User: Which surface does this minibinder cover on the UDP-N-acetylglucosamine transferase subunit ALG13 from Pulicidae?

Target: MSTIFMTVGTTSFDDAVSAVLKEDVIEIFKESGFKHMIIQVGNTKLNLDSSITYPGFNISCYKFKNSIQDDILKADFVISHAGAGSCIEVLNAKKPLLVVVNEKLMGNHQMELANTLANLGCLRYCTISNIKEVLRMDFTLLNSPPEKNTDRFVKYLNGVMGF

Starting binder: GKSKLQVLKEKVRMVIDLTEDKEHKKKLQDILAFLNKIPDDEKITEAQQAEVIRRFVDILESPGGDKMYILIMVIMQKVFNDNA

The two are predicted to dock like this:
Amino acid sequence: MSTIFMTVGTTSFDDAVSAVLKEDVIEIFKESGFKHMIIQVGNTKLNLDSSITYPGFNISCYKFKNSIQDDILKADFVISHAGAGSCIEVLNAKKPLLVVVNEKLMGNHQMELANTLANLGCLRYCTISNIKEVLRMDFTLLNSPPEKNTDRFVKYLNGVMGF
Amino acid sequence: GKSKLQVLKEKVRMVIDLTEDKEHKKKLQDILAFLNKIPDDEKITEAQQAEVIRRFVDILESPGGDKMYILIMVIMQKVFNDNA
């Protein structure tokens, strides 16, 4: 219950930040039972206060920290850019994850990983244009990522190499 | 069709590109360098296979190995599933 963490990585993703600040999206968060959102905004060009208050919901913003791990661990739901490191860290922390795709960035391994994880049921992704539609889906239905099993890995890798 | 060694090299390149931790990235680059000494049309020997496995296990047993396991297994299984 009640905290969302949003991260955009080391650069910026101002369109996504602007999207989650819209009143209709905030109402979706409130309807889902959330009361607080922390946004790591990166090197934003938006003129944002560090604290924004709506009736029944508040938002804290910051540009950078040495690590986002504590904010992930405090969160009940995470919204992230499509960075592989961020996605893996959130999944390893066993948090429900929505990835917001930047349509201007195409054809890279980051997007391939995000698509693969979504196909495995481990996260959902959206564009800014359909974020409201995806936010209304049930994130309790997401699958857990693979748990480390060195014997399973060795068996798999032997099969790939020919034994 | 691609050989199993070609597929493995491609998967390792993808894991390298997606790895931010400098120590893990270096270990993966060393694995790729080892594999690149083997021509794509040659069958990997049991000794070469054992060495590749040992190097991957070293990564998985290092600090942050749980996260590396997710990354490596998701990439390895994706290519297998697409080919099946």

Expert: It covers helical patches around target Ile88 and Leu113, and the stretch from Pro145 to Phe163. All structures and outcomes here come from computation, not experiment. Replacements are always in the binder, and the residues they touch are the target's.

User: What happens with Leu18Arg and Ile44Val?

Expert: Leu18 touches Ala84, His109, Gln110 and Leu113; Ile44 touches Met161. The modelled interface deteriorates. Arginine forms a salt bridge with Glu112 but leaves Gln110 and Leu113, while valine shifts to Phe163. Lost nonpolar packing may outweigh the new charge pair.

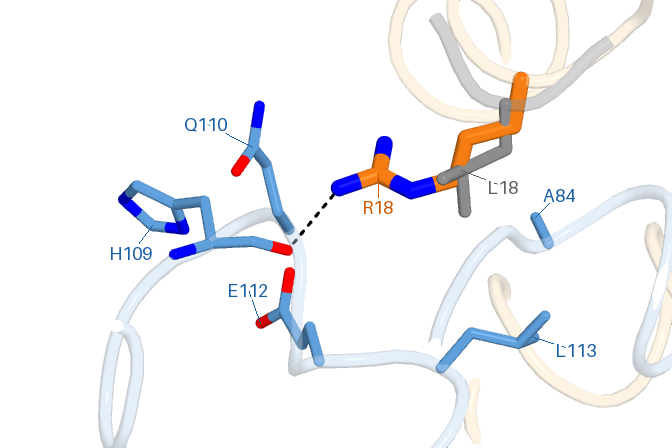
Leu18Arg near target His109, Glu112 and Leu113, with the old side chain gray, the new orange and target residues blue. These views use one predicted model apiece and draw its polar contacts as dashes; the description keeps to bonds found in a majority of the models.

User: And Ile72Met with Met73Phe?

Expert: Both original residues rest against Phe153. The modelled interface improves, making this mutant the running best. Met72 keeps that contact, while Phe73 reaches Pro146, Arg152 and Tyr156. Its ring may fill this space better, though neither replacement is tested alone.

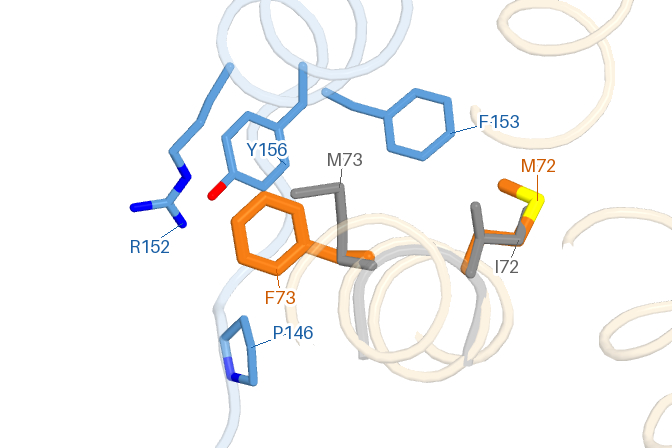
Ile72Met and Met73Phe among target Pro146, Arg152, Phe153 and Tyr156.

User: What about Glu46Gln and Asp66Glu?

Expert: Glu46 grazes Phe163, and Asp66 pairs with Lys148. The modelled interface is essentially unchanged, so neither is kept. Gln46 settles against Phe163, and Glu66 preserves the salt bridge, probably because the charge is conserved.

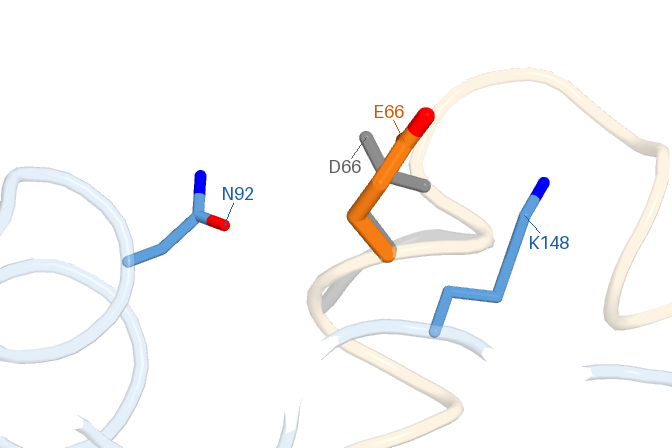
Asp66Glu beside target Asn92 and Lys148.

User: Thr45Phe with Ile53Tyr?

Expert: Thr45, in a loop, brushes Phe163; Ile53 meets Val154 and Met161. Here the modelled interface deteriorates. Phe45 finds no lasting partner, while Tyr53 gains contacts, including a hydrogen bond to Asn158, but leaves Met161. Its bulk may disturb neighbouring packing.

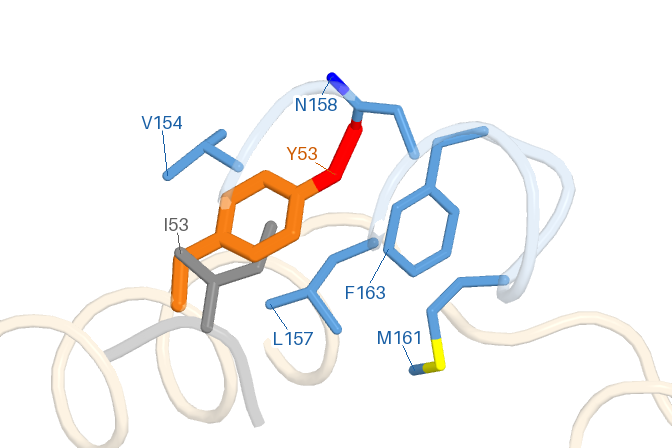
Ile53Tyr near target Val154, Asn158 and Met161.

User: How do Glu20Ile and Leu60Val fare?

Expert: Glu20 skims Gly85. Leu60 touches Thr150 and Phe153, with a backbone hydrogen bond to Lys148. The pair makes the modelled interface deteriorate. Ile20 stays peripheral, and Val60 loses Thr150, perhaps through shorter reach.

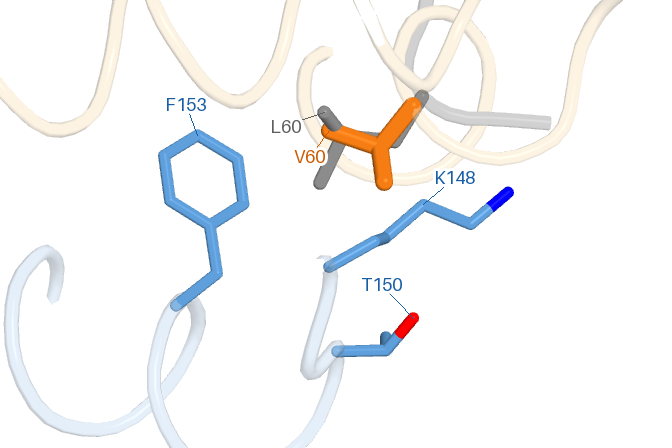
Leu60Val beside target Lys148, Thr150 and Phe153.

User: And Leu60Arg with Gly65Lys?

Expert: Leu60 lies against Thr150 and Phe153, and Gly65 just reaches Lys148. The modelled interface deteriorates sharply. Arg60 hydrogen-bonds to Thr150, but Lys65 puts positive charge beside Lys148, suggesting repulsion.

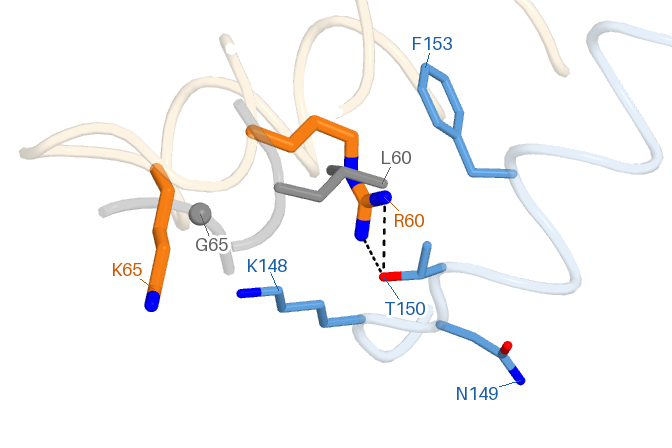
Leu60Arg and Gly65Lys near target Lys148, Thr150 and Phe153.

User: What do Leu18Val and Leu71Met do?

Expert: Both leucines touch Leu113, with Leu18 also meeting Ala84, His109 and Gln110. This mutant's modelled interface deteriorates. Val18 retains only Ala84 and His109, and Met71 merely brushes Ile88. Reduced cover over target Leu113 is a plausible cause.

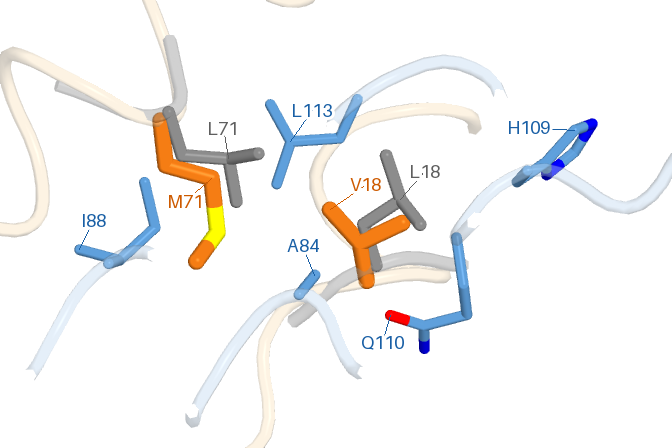
Leu18Val and Leu71Met among target Ala84, Ile88, His109 and Leu113.

User: Met14Tyr with Lys67Tyr?

Expert: Met14 touches His109 and Glu112; Lys67 lies along Ile88 and Asn92 and pairs with Glu89. There is a large deterioration in the modelled interface. Tyr14 hydrogen-bonds to Glu112, while Tyr67 meets Gly85 and Ile88. Losing the salt bridge probably contributes.

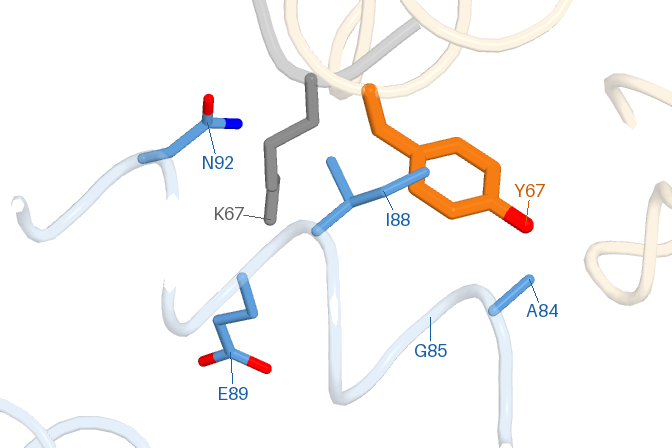
Lys67Tyr near target Gly85, Ile88, Glu89 and Asn92.

User: What about Gln6Glu and Val74Thr?

Expert: Gln6 has no regular partner; Val74 touches Leu113, Thr116 and Leu117. The modelled interface holds level, and the running best stays. Glu6 remains unengaged, and Thr74 keeps valine's contacts, presumably because their shapes are similar.

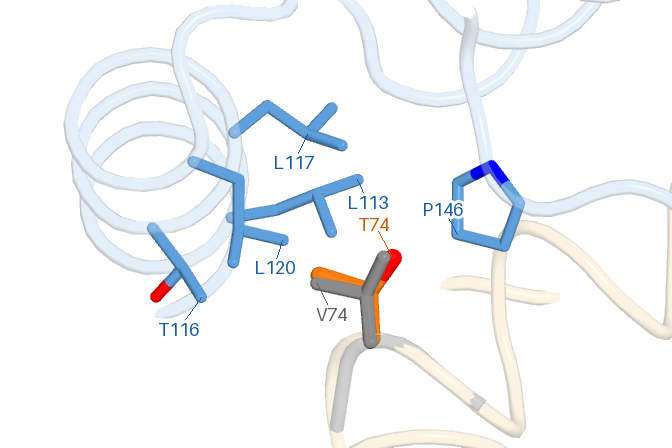
Val74Thr beside target Leu113, Thr116 and Leu117.

User: And Tyr69His with Met76Val?

Expert: Tyr69 spans the target loop from Pro146 to Asn149, and both residues touch Phe153. The modelled interface deteriorates. Val76 adds Tyr156, Leu157 and Val160, but His69 loses Asn149 and Phe153. The smaller ring may cover the loop less well, despite a hydrogen bond to Pro146's backbone.

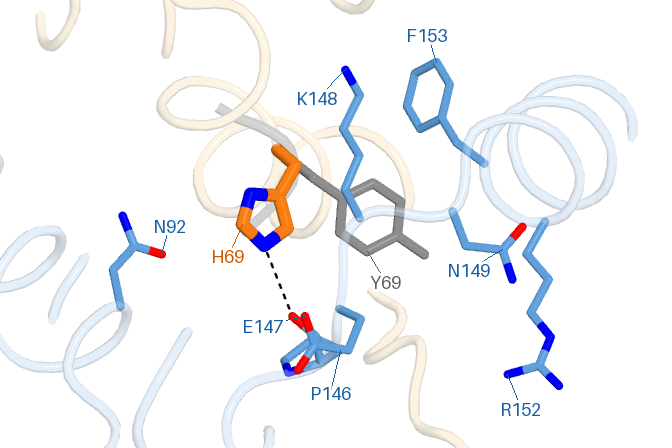
Tyr69His near target Pro146, Lys148, Asn149 and Phe153.

User: How about Leu8Arg and Ile53Val?

Expert: Leu8 touches Val160 and Met161; Ile53 touches Val154 and Met161. With this pair the modelled interface deteriorates greatly. Arg8 hydrogen-bonds to Val160's backbone, and Val53 trades Met161 for Leu157. Binder Gln49 and Val52 also lose Met161, so the charge may unsettle this nonpolar cluster.

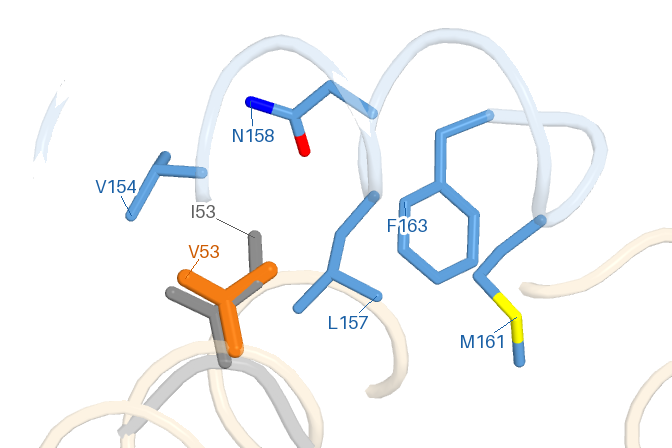
Ile53Val beside target Val154, Leu157 and Met161.

User: Val57Leu with Tyr69Glu?

Expert: Val57 meets Thr150, while Tyr69 covers the Pro146 loop and Phe153. The modelled interface deteriorates markedly. Leu57 makes only glancing contacts, and Glu69 hydrogen-bonds to Asn149 and Thr150 but leaves Pro146 and Glu147. Those bonds seem a poor substitute for a broad aromatic face.

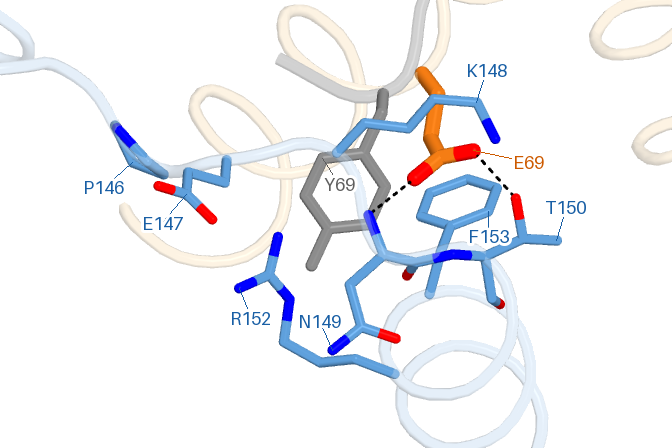
Tyr69Glu near target Pro146, Glu147, Asn149 and Thr150.

User: What follows from Leu18Glu and Leu60Met?

Expert: Leu18 occupies the patch around Ala84 and Leu113; Leu60 touches Thr150 and Phe153. The mutant's modelled interface deteriorates. Met60 keeps leucine's contacts, whereas Glu18 hydrogen-bonds to His109 and loses Gln110 and Leu113. Since mutants carrying arginine or valine here also fall behind, position 18 seems to need both reach and nonpolar character.

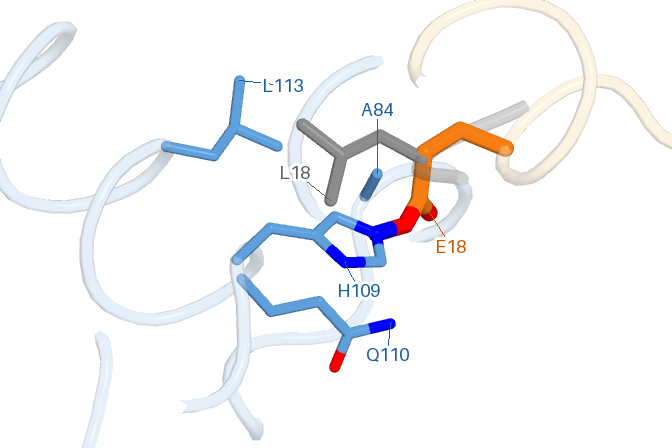
Leu18Glu among target Ala84, His109, Gln110 and Leu113.

User: And Ile53Val with Val74Thr?

Expert: Ile53 touches Val154 and Met161; Val74 meets Leu113, Thr116 and Leu117. The modelled interface improves, and both join the running best. Val53 keeps only Val154, Thr74 retains valine's partners, and binder Glu46 settles against Phe163. These contacts do not clearly explain the gain, but the outcome points to Leu8Arg as the likelier problem in the earlier pairing with Ile53Val.

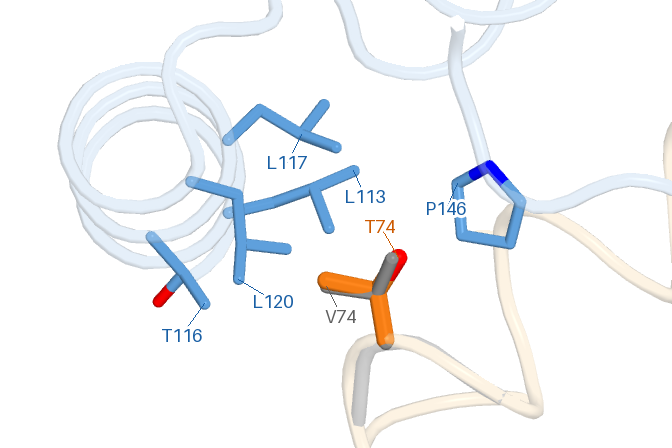
Val74Thr near target Leu113, Thr116 and Leu117.

User: What about Leu8Lys and Glu46Ile?

Expert: Leu8 rests on Val160 and Met161, and Glu46 on Phe163. The modelled interface deteriorates steeply. Lys8 hydrogen-bonds to the backbone of Met161 and Gly162, while Ile46 disengages. Binder Ile44, Gln49 and Val52 lose Met161, again suggesting that positive charge disrupts this cluster.

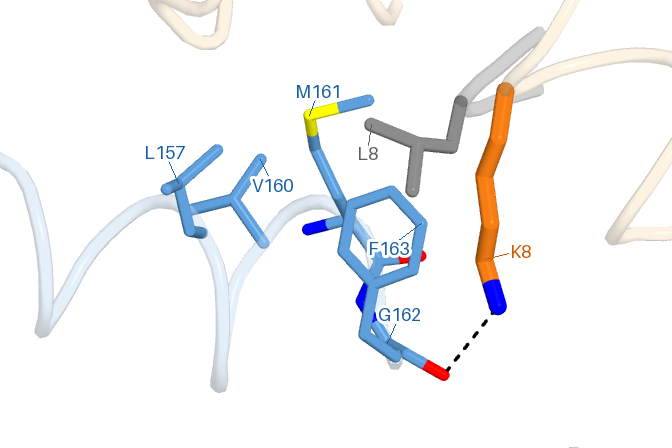
Leu8Lys beside target Val160, Met161, Gly162 and Phe163.

User: Leu60Lys with Phe80Gln?

Expert: Leu60 touches Thr150 and Phe153; Phe80 touches Tyr156 and Val160. A large deterioration of the modelled interface follows. Lys60 hydrogen-bonds to Thr150 but sits close to Lys148, and Gln80 loses Val160. Repulsion and lost packing could both contribute.

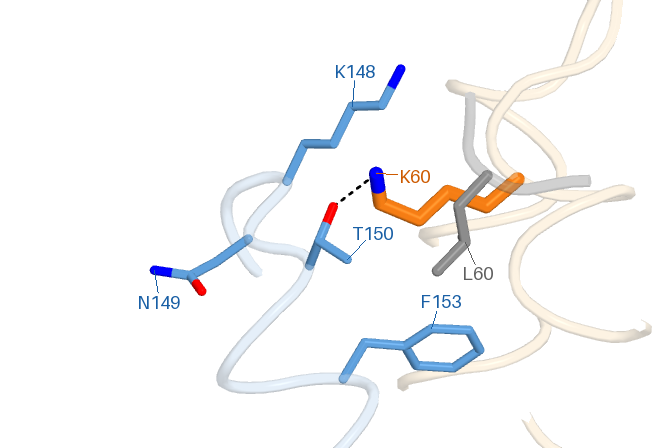
Leu60Lys near target Lys148, Thr150 and Phe153.

User: And Lys11Ala with Gln49Asn?

Expert: Lys11 has no stable partner; Gln49 hydrogen-bonds to Asn158 and touches Met161 and Phe163. The modelled interface improves, so this mutant becomes the running best. Ala11 makes no lasting contact, Asn49 keeps the hydrogen bond and Phe163, and binder Lys78 gains a salt bridge to Glu112. The benefit may be indirect, and neither replacement can be credited alone.

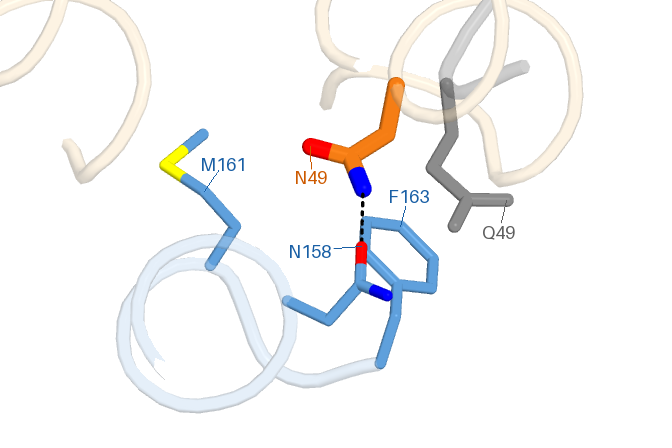
Gln49Asn beside target Asn158, Met161 and Phe163.

User: Which design is best overall?

Expert: The one carrying Lys11Ala, Gln49Asn, Ile53Val, Ile72Met, Met73Phe and Val74Thr. Its modelled interface improves greatly on the start and is predicted with confidence.

Final binder: GKSKLQVLKEAVRMVIDLTEDKEHKKKLQDILAFLNKIPDDEKITEAQNAEVVRRFVDILESPGGDKMYILMFTIMQKVFNDNA

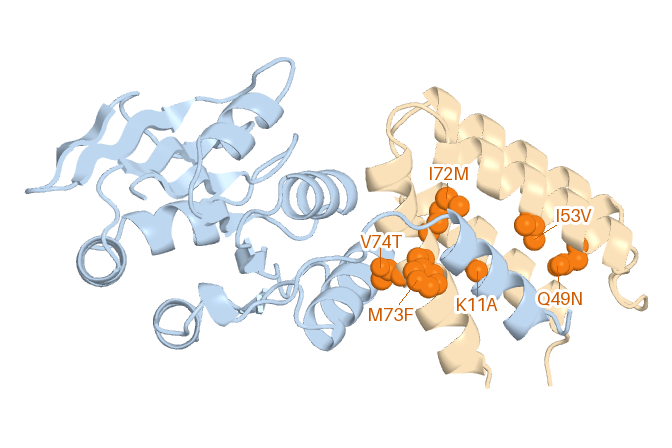
The final complex, with the target pale blue, the binder pale orange and side chains that differ from the start as orange spheres.

User: What does this target want from a binder?

Expert: The predictions favor broad nonpolar packing supported by matched charges, though paired replacements leave individual roles uncertain. On the binder, that means leucine at 8 against Met161, at 18 beside Ala84 and His109, at 60 against Phe153, and at 71 against Leu113. They favor aromatic rings at 69, 73 and 80, methionine at 72, and compact branched side chains at 53 and 74. Binder lysines at 67 and 78 pair with Glu89 and Glu112, and an amide at 49 hydrogen-bonds to Asn158.

They disfavor positive charge at binder position 8 or near target Lys148, charged or shortened side chains at 18, and giving up binder Lys67 or Tyr69. A new hydrogen bond does not appear to repay lost packing.